User: The target is a halobacterial output domain-containing protein from Natronococcus, possibly just one domain of it, and the binder is an 83-residue minibinder.

Target: MSVSPPSDRLTPIDDAAGRTVYYDADRDTYHVWWTDDGPQSASTALVLAVGAVLETDPAELEALSRRVDPDALDALFSHWARHGLESGRVSFQFARCSVTGYASGEFRIELPDSD

Starting binder: SEENRKKILKIAEEVKGYEEGYKDGTIELIEIMENMVIFVVSSGENIYRVVVVTLDGDEIDIKIYSFDSKEDALKKVEEVKNN

Backbone model:
Amino acid sequence: MSVSPPSDRLTPIDDAAGRTVYYDADRDTYHVWWTDDGPQSASTALVLAVGAVLETDPAELEALSRRVDPDALDALFSHWARHGLESGRVSFQFARCSVTGYASGEFRIELPDSD
Amino acid sequence: SEENRKKILKIAEEVKGYEEGYKDGTIELIEIMENMVIFVVSSGENIYRVVVVTLDGDEIDIKIYSFDSKEDALKKVEEVKNN
């Protein structure tokens, strides 16, 4: 299943280890797409993308396992990739960002509104 | 409805399998309602997750909340049940 192209309003901001992170200025949200055809797991793609969004070395972020079981997340996304007719989403906080993962392989990352 | 209940029960079994099959997660509580299943999962010391699975039309919506104590996780369960 191929990754859908970004919408017209998305602009690239960085390259998270071979995945482009896109920014939606209207919503102030960041987007990255994971596919099951590469060597990188969905959880790894998310951590790298959040590092790019926060301009922080991924090794300095809080452990993803504090928020979600990374192996369970990977299994969920692999399941969705194999069963392309299913739809769904998973939401959680990670590194103070609001993260939503979609069955399409998209992760939507939103920074907190902090002073 | 009975159809939605059957769907939510099937989803609950899949989520349970993911949580039990991956690392040291222990399911502490399962609450099943018509369009929603709530899991409380412990993982290591002072890591508690509340996993809320709902049917949103034809879409499965999973929300995961993390807490440092079981008491706070159980408070979240009651919050979700009352909304």

What is the site like?

Model: It spans a helical stretch of the target, roughly S65 to H79, and a loop and strand from E86 to F92. The binder's fourth strand pairs with that strand through backbone hydrogen bonds, while its first helix lies against the target's A75 and L76. All structures and outcomes here are computed, not measured, with each effect judged from a predicted interface.

User: The first step makes the binder mutations Y18F and I64A. What happens?

Model: The modelled interface deteriorates sharply. In the starting binder, Y18 rests on the target's A75 and L76, and I64 on its V68 and V90. Losing a hydroxyl or shortening the strand side chain could be responsible, but the variant cannot be placed reliably, so neither can be singled out. Both are dropped.

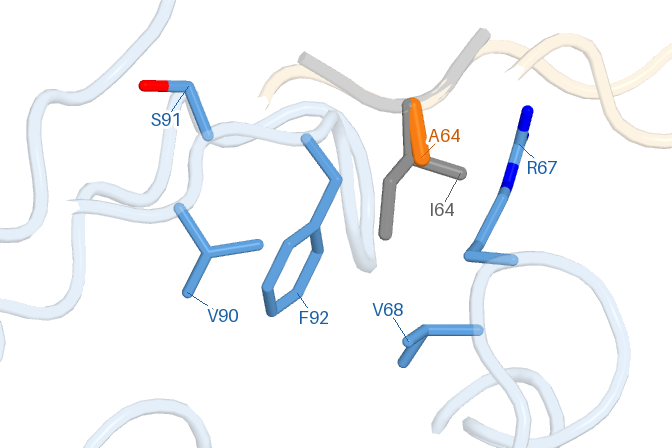
I64A near the target's V68, V90 and S91, with the variant laid onto the earlier pose, the old side chain gray, the new one orange and target residues blue. Here and below, any dashes link polar atoms that lie close in one sampled model; a bond that most other predictions lack is treated as absent in the text.

User: What about K63E?

Model: Predicted binding is reduced, so the lysine stays. Either side chain only grazes the target's S91, and although the binder's E59 loses contact with the target's G88, the contacts offer no clear explanation.

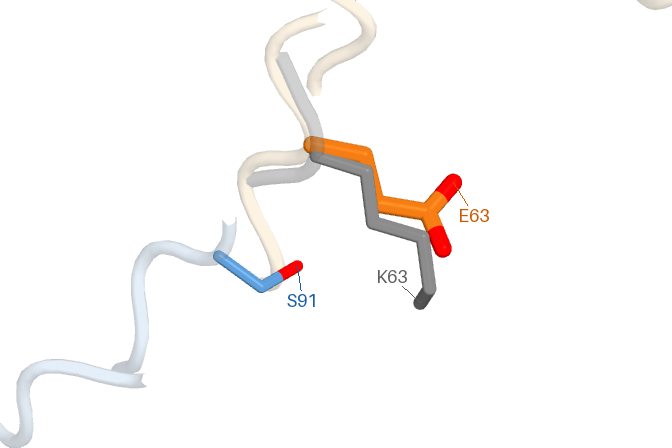
K63E beside the target's S91.

User: And E19Y?

Model: The modelled interface improves, making this the best design so far. The binder's E19, in the first helix, sits close to the target's D69, another negative charge. Tyrosine makes no consistent contact, so the benefit probably comes from relieving repulsion. The neighbouring Y18 also gives up the target's A75 and hydrogen-bonds to the backbone of its A72.

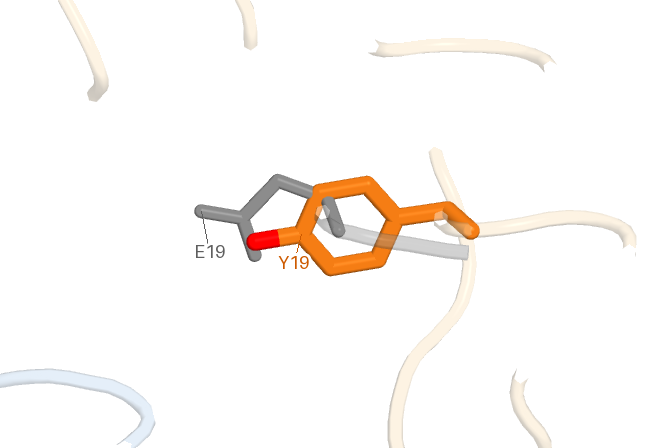
E19Y, with no target residue close enough to be drawn.

User: The next step combines Y18M and Y22S.

Model: This is expected to be a stronger binder, and both mutations are carried forward. Where Y18 engages the target's A72, flexible methionine spreads across A72, A75, L76 and H79, a largely nonpolar helical face. In the binder's loop, Y22 leans on the target's D71, whereas serine hydrogen-bonds to D69. The binder's Y19 also settles against the target's A72. Either mutation could account for the gain.

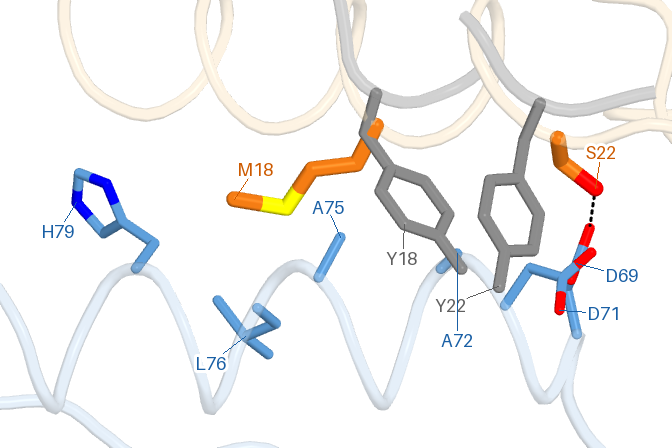
Y18M and Y22S with the target's D69, D71, A72, A75, L76 and H79, the old binder laid onto the new pose.

User: How do I60E and I64F fare together?

Model: Predicted binding is greatly reduced, and neither is kept. Both lie on the pairing strand, where I60 makes backbone bonds to the target's S87 and R89, and I64 to its S91. No dependable pose emerges for the variant. A ring may crowd the target's V68 and V90, but the added charge could matter too.

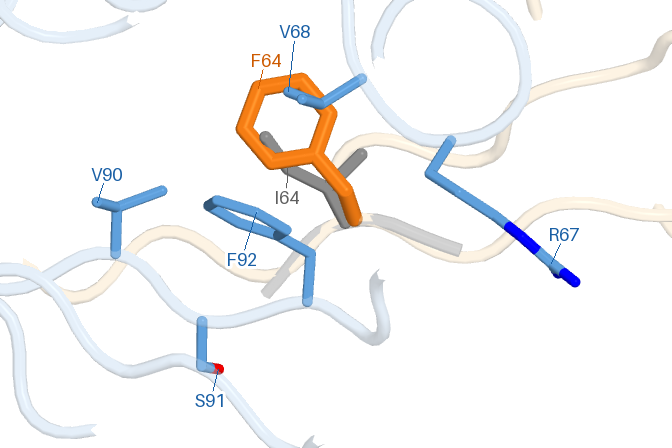
I64F near the target's V68, V90 and F92.

User: What comes of R49F with I60P?

Model: The modelled interface improves, and this becomes the best design so far. On the binder's third strand, R49 hydrogen-bonds to the target's backbone at S65 and R67; phenylalanine instead lies along R66 to D69. Proline, lacking a backbone NH, gives up the bond to the target's S87, but keeps the one to R89 and nestles against S87 and G88. The binder's K23 also gains a backbone bond to the target's D71. This step cannot separate the two mutations.

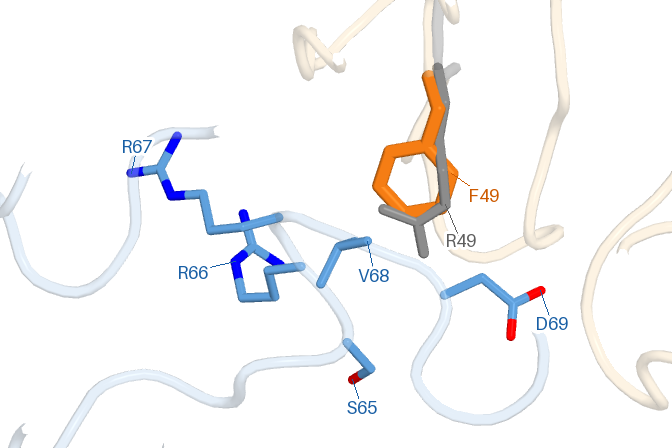
R49F beside the target's S65 to D69.

User: What does P60A do?

Model: Predicted binding is essentially unchanged. Alanine gives up the packing on the target's S87 and G88 but restores the backbone bond to S87, perhaps an even trade. Proline stays, though its ring seems dispensable.

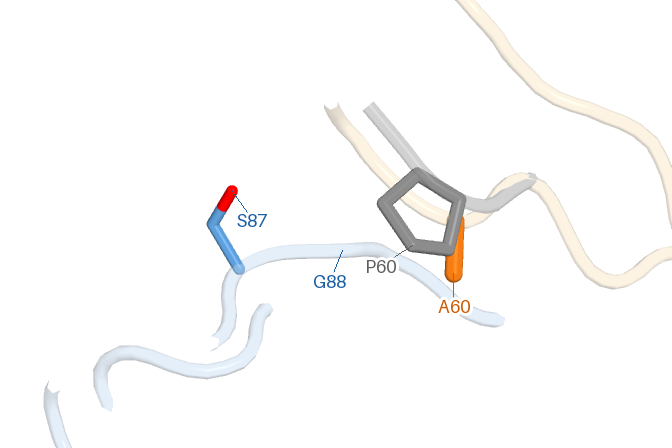
P60A beside the target's S87 and G88.

User: And reversing the mutation at 49, with F49R?

Model: The modelled interface is about as good as before, so F49 remains. Arginine recovers its bonds to the target's backbone at S65 and R67, replacing the ring's broader packing, and both side chains touch V68. This suggests that the earlier gain owes more to replacing the binder's I60 than to adding phenylalanine.

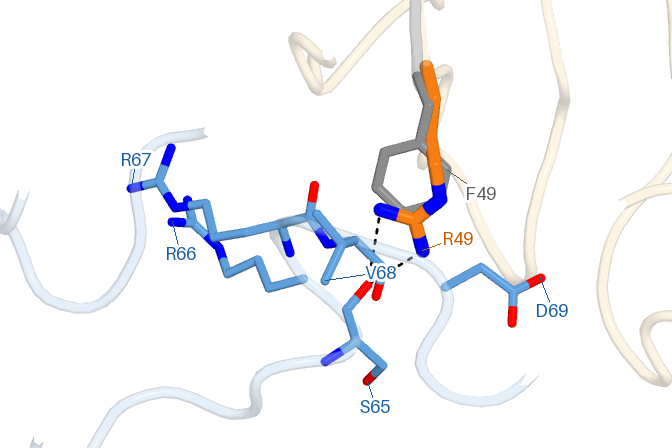
F49R beside the target's S65 to D69.

User: The next step pairs E14D with K63Q.

Model: Predicted binding hardly moves, and neither is adopted. The binder's E14, in the first helix, is near the target's E86, and its K63 is near the target's R89, both like-charge pairs. Aspartate only brushes the target's H79, while glutamine hydrogen-bonds to the backbone of S91. Removing these pairs brings no net benefit, so the repulsions may be mild.

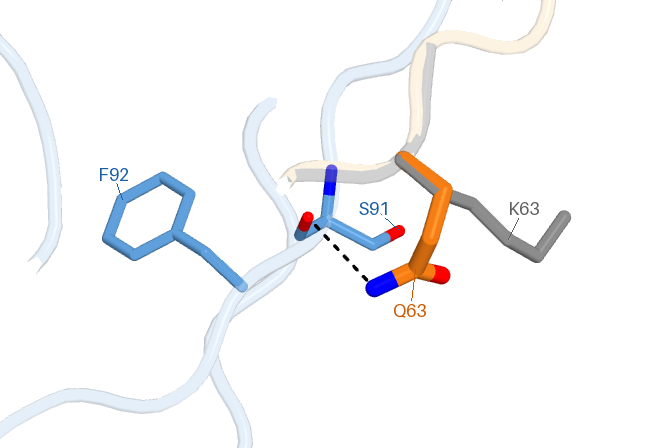
K63Q beside the target's S91 and F92.

User: How about Y19R and K63L?

Model: This is expected to be a much weaker binder, and both are discarded. Y19 covers the target's D69 and A72; arginine touches only D69, with no salt bridge despite the opposite charge. Leucine at 63 scarcely reaches the target's S91. The binder's M18 also loses the target's A72, and its K23 loses D71. A loosened hold on the target's helix is plausible, though leucine may share responsibility.

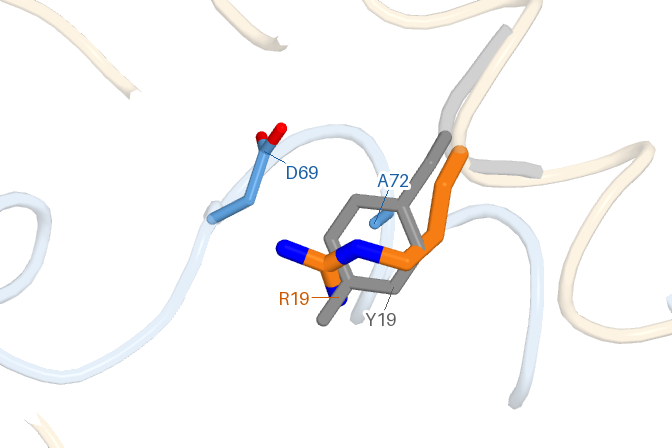
Y19R beside the target's D69 and A72.

User: What does I64Y do alone?

Model: The modelled interface deteriorates, so isoleucine stays. Tyrosine keeps the packing on the target's V68 and V90 and the backbone bond to S91, and the binder's G25 even gains a bond to the target's D69. The contacts do not account for the loss, but an aromatic ring may fit poorly here, consistent with the earlier variant containing I64F.

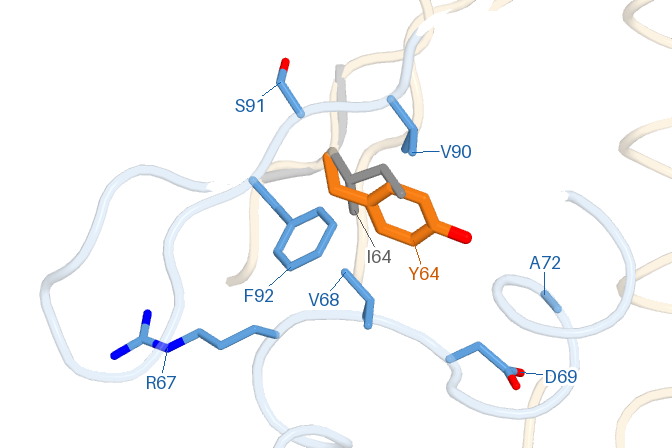
I64Y among the target's V68, D69, A72, V90 and F92.

User: And G25N with D61T?

Model: Predicted binding stays level, and the pair is not retained. Unlike glycine, asparagine in the binder's loop hydrogen-bonds to the target's D69, but the binder's S22 and K23 lose their bonds to D69 and D71. Threonine still touches the target's R89 without D61's salt bridge. The binder's D56 and E59 also pair with that arginine, which may cushion the loss.

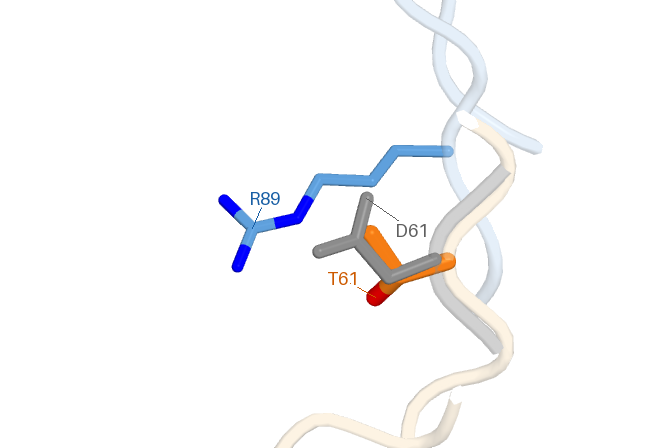
D61T beside the target's R89.

User: What is the effect of I62L?

Model: The modelled interface is neither better nor worse, so I62 remains. Leucine loses contact with the target's L76 but preserves the packing on V90 and the backbone bonds to R89 and S91, which probably matter more.

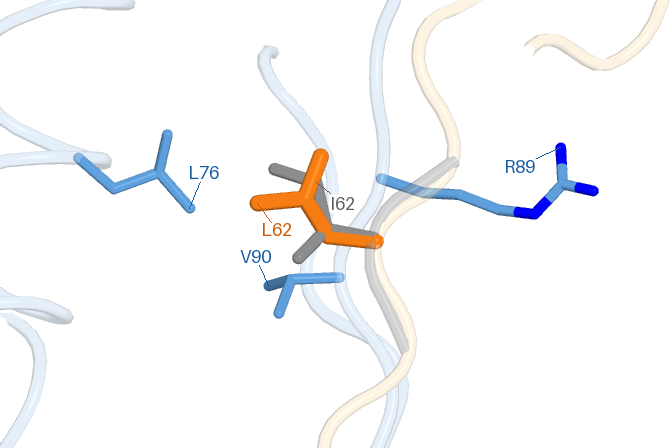
I62L with the target's L76, R89 and V90.

User: The next step brings G25S and I64Q.

Model: Binding is predicted to be much the same, and neither is carried forward. Serine adds a hydrogen bond to the target's D69. Glutamine loses the target's V90 but keeps V68 and the S91 backbone bond, and reaches the backbone of R67. A flexible polar side chain thus seems tolerable at 64, at least alongside G25S.

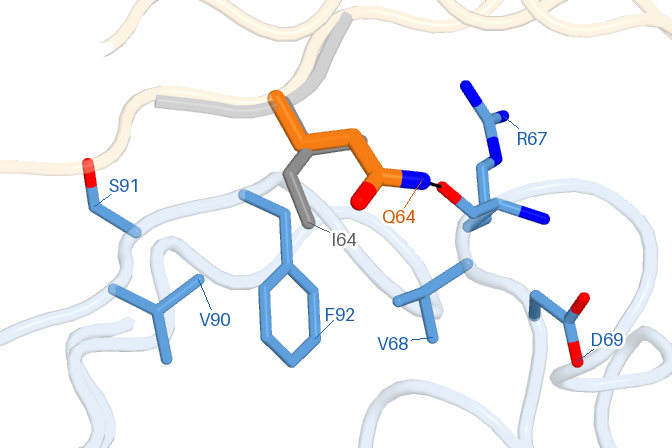
I64Q among the target's R67, V68, V90 and S91.

User: What about K23R and D58K?

Model: Predicted binding is effectively unchanged, so both loop positions stay as they are. Arginine keeps K23's backbone bond to the target's D71 and adds packing and a salt bridge. D58 only skims the target's S87, and lysine finds no lasting partner. The new salt bridge may be worth little because water competes for surface charges.

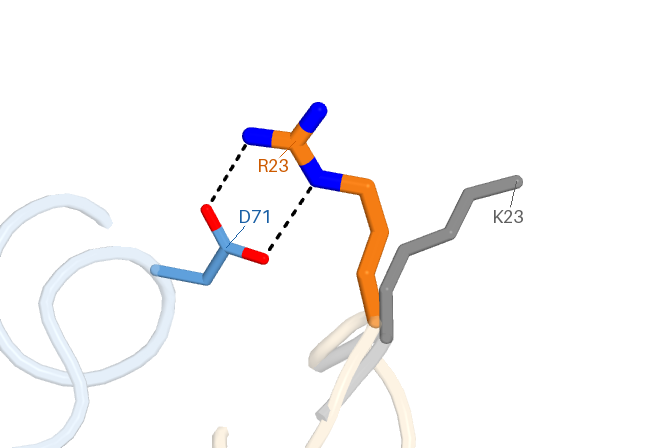
K23R beside the target's D71.

User: And M18L with I64V?

Model: The modelled interface holds steady, and neither is taken up. Leucine covers the target's A72, A75 and L76 but misses H79. Valine keeps the target's V68 and the S91 backbone bond but misses V90. Slightly shorter aliphatic side chains apparently preserve enough packing.

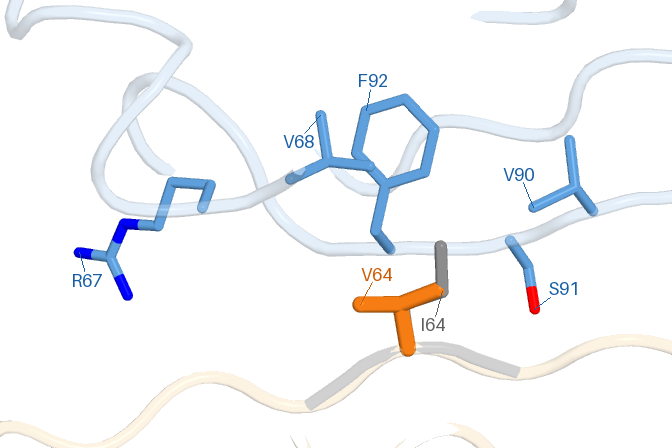
I64V near the target's V68, V90 and S91.

User: How do D58S and P60G fare?

Model: There is no real change in predicted binding, and both are left out. Serine, like aspartate, hardly meets the target's S87. Glycine loses proline's packing on the target's S87 and G88 but retains the backbone bond to R89, suggesting that position 60 needs little side chain.

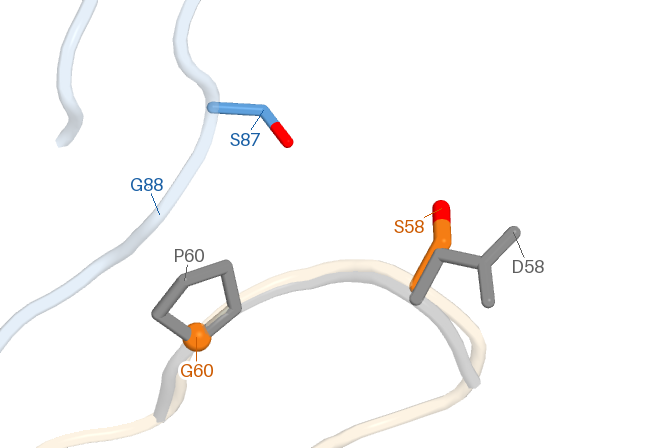
P60G and D58S near the target's S87 and G88.

User: Which design is best overall?

Model: The one carrying Y18M, E19Y, Y22S, R49F and I60P. It is expected to be a much stronger binder than the start, and its interface is predicted with confidence.

Final binder: SEENRKKILKIAEEVKGMYEGSKDGTIELIEIMENMVIFVVSSGENIYFVVVVTLDGDEPDIKIYSFDSKEDALKKVEEVKNN

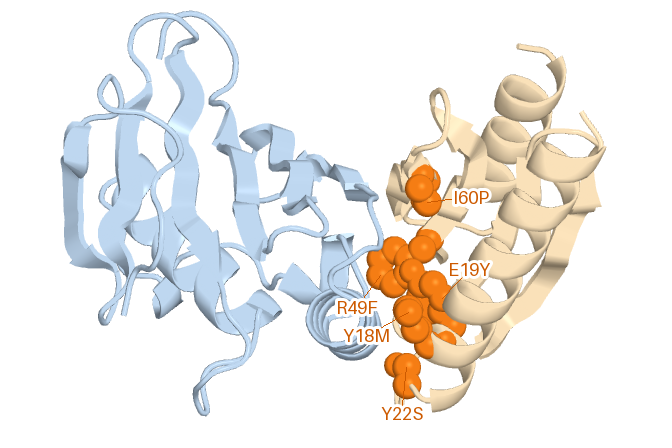
The whole final complex, with the target pale blue, the binder pale orange and side chains that differ from the start as orange spheres.

User: So what does this target want from a binder?

Model: The predictions favor a strand that pairs with the target's R89 to S91 through binder positions 60, 62 and 64. Proline, alanine or glycine serves at 60, and isoleucine or leucine at 62. Isoleucine suits 64, against the target's V68 and V90, with valine and glutamine tolerated in the combinations tried. Acidic binder residues surround the target's R89, though the salt bridge from 61 appears dispensable.

Against the target's helical stretch, they favor methionine or leucine at binder position 18, tyrosine at 19, and serine at 22 within reach of the target's D69. Phenylalanine and arginine do about equally well at 49.

The predictions argue against glutamate at binder positions 19 and 63 and tyrosine at 64. Alanine or phenylalanine at 64, phenylalanine at 18, arginine at 19, glutamate at 60 and leucine at 63 also call for caution, although each appears only in a double mutation.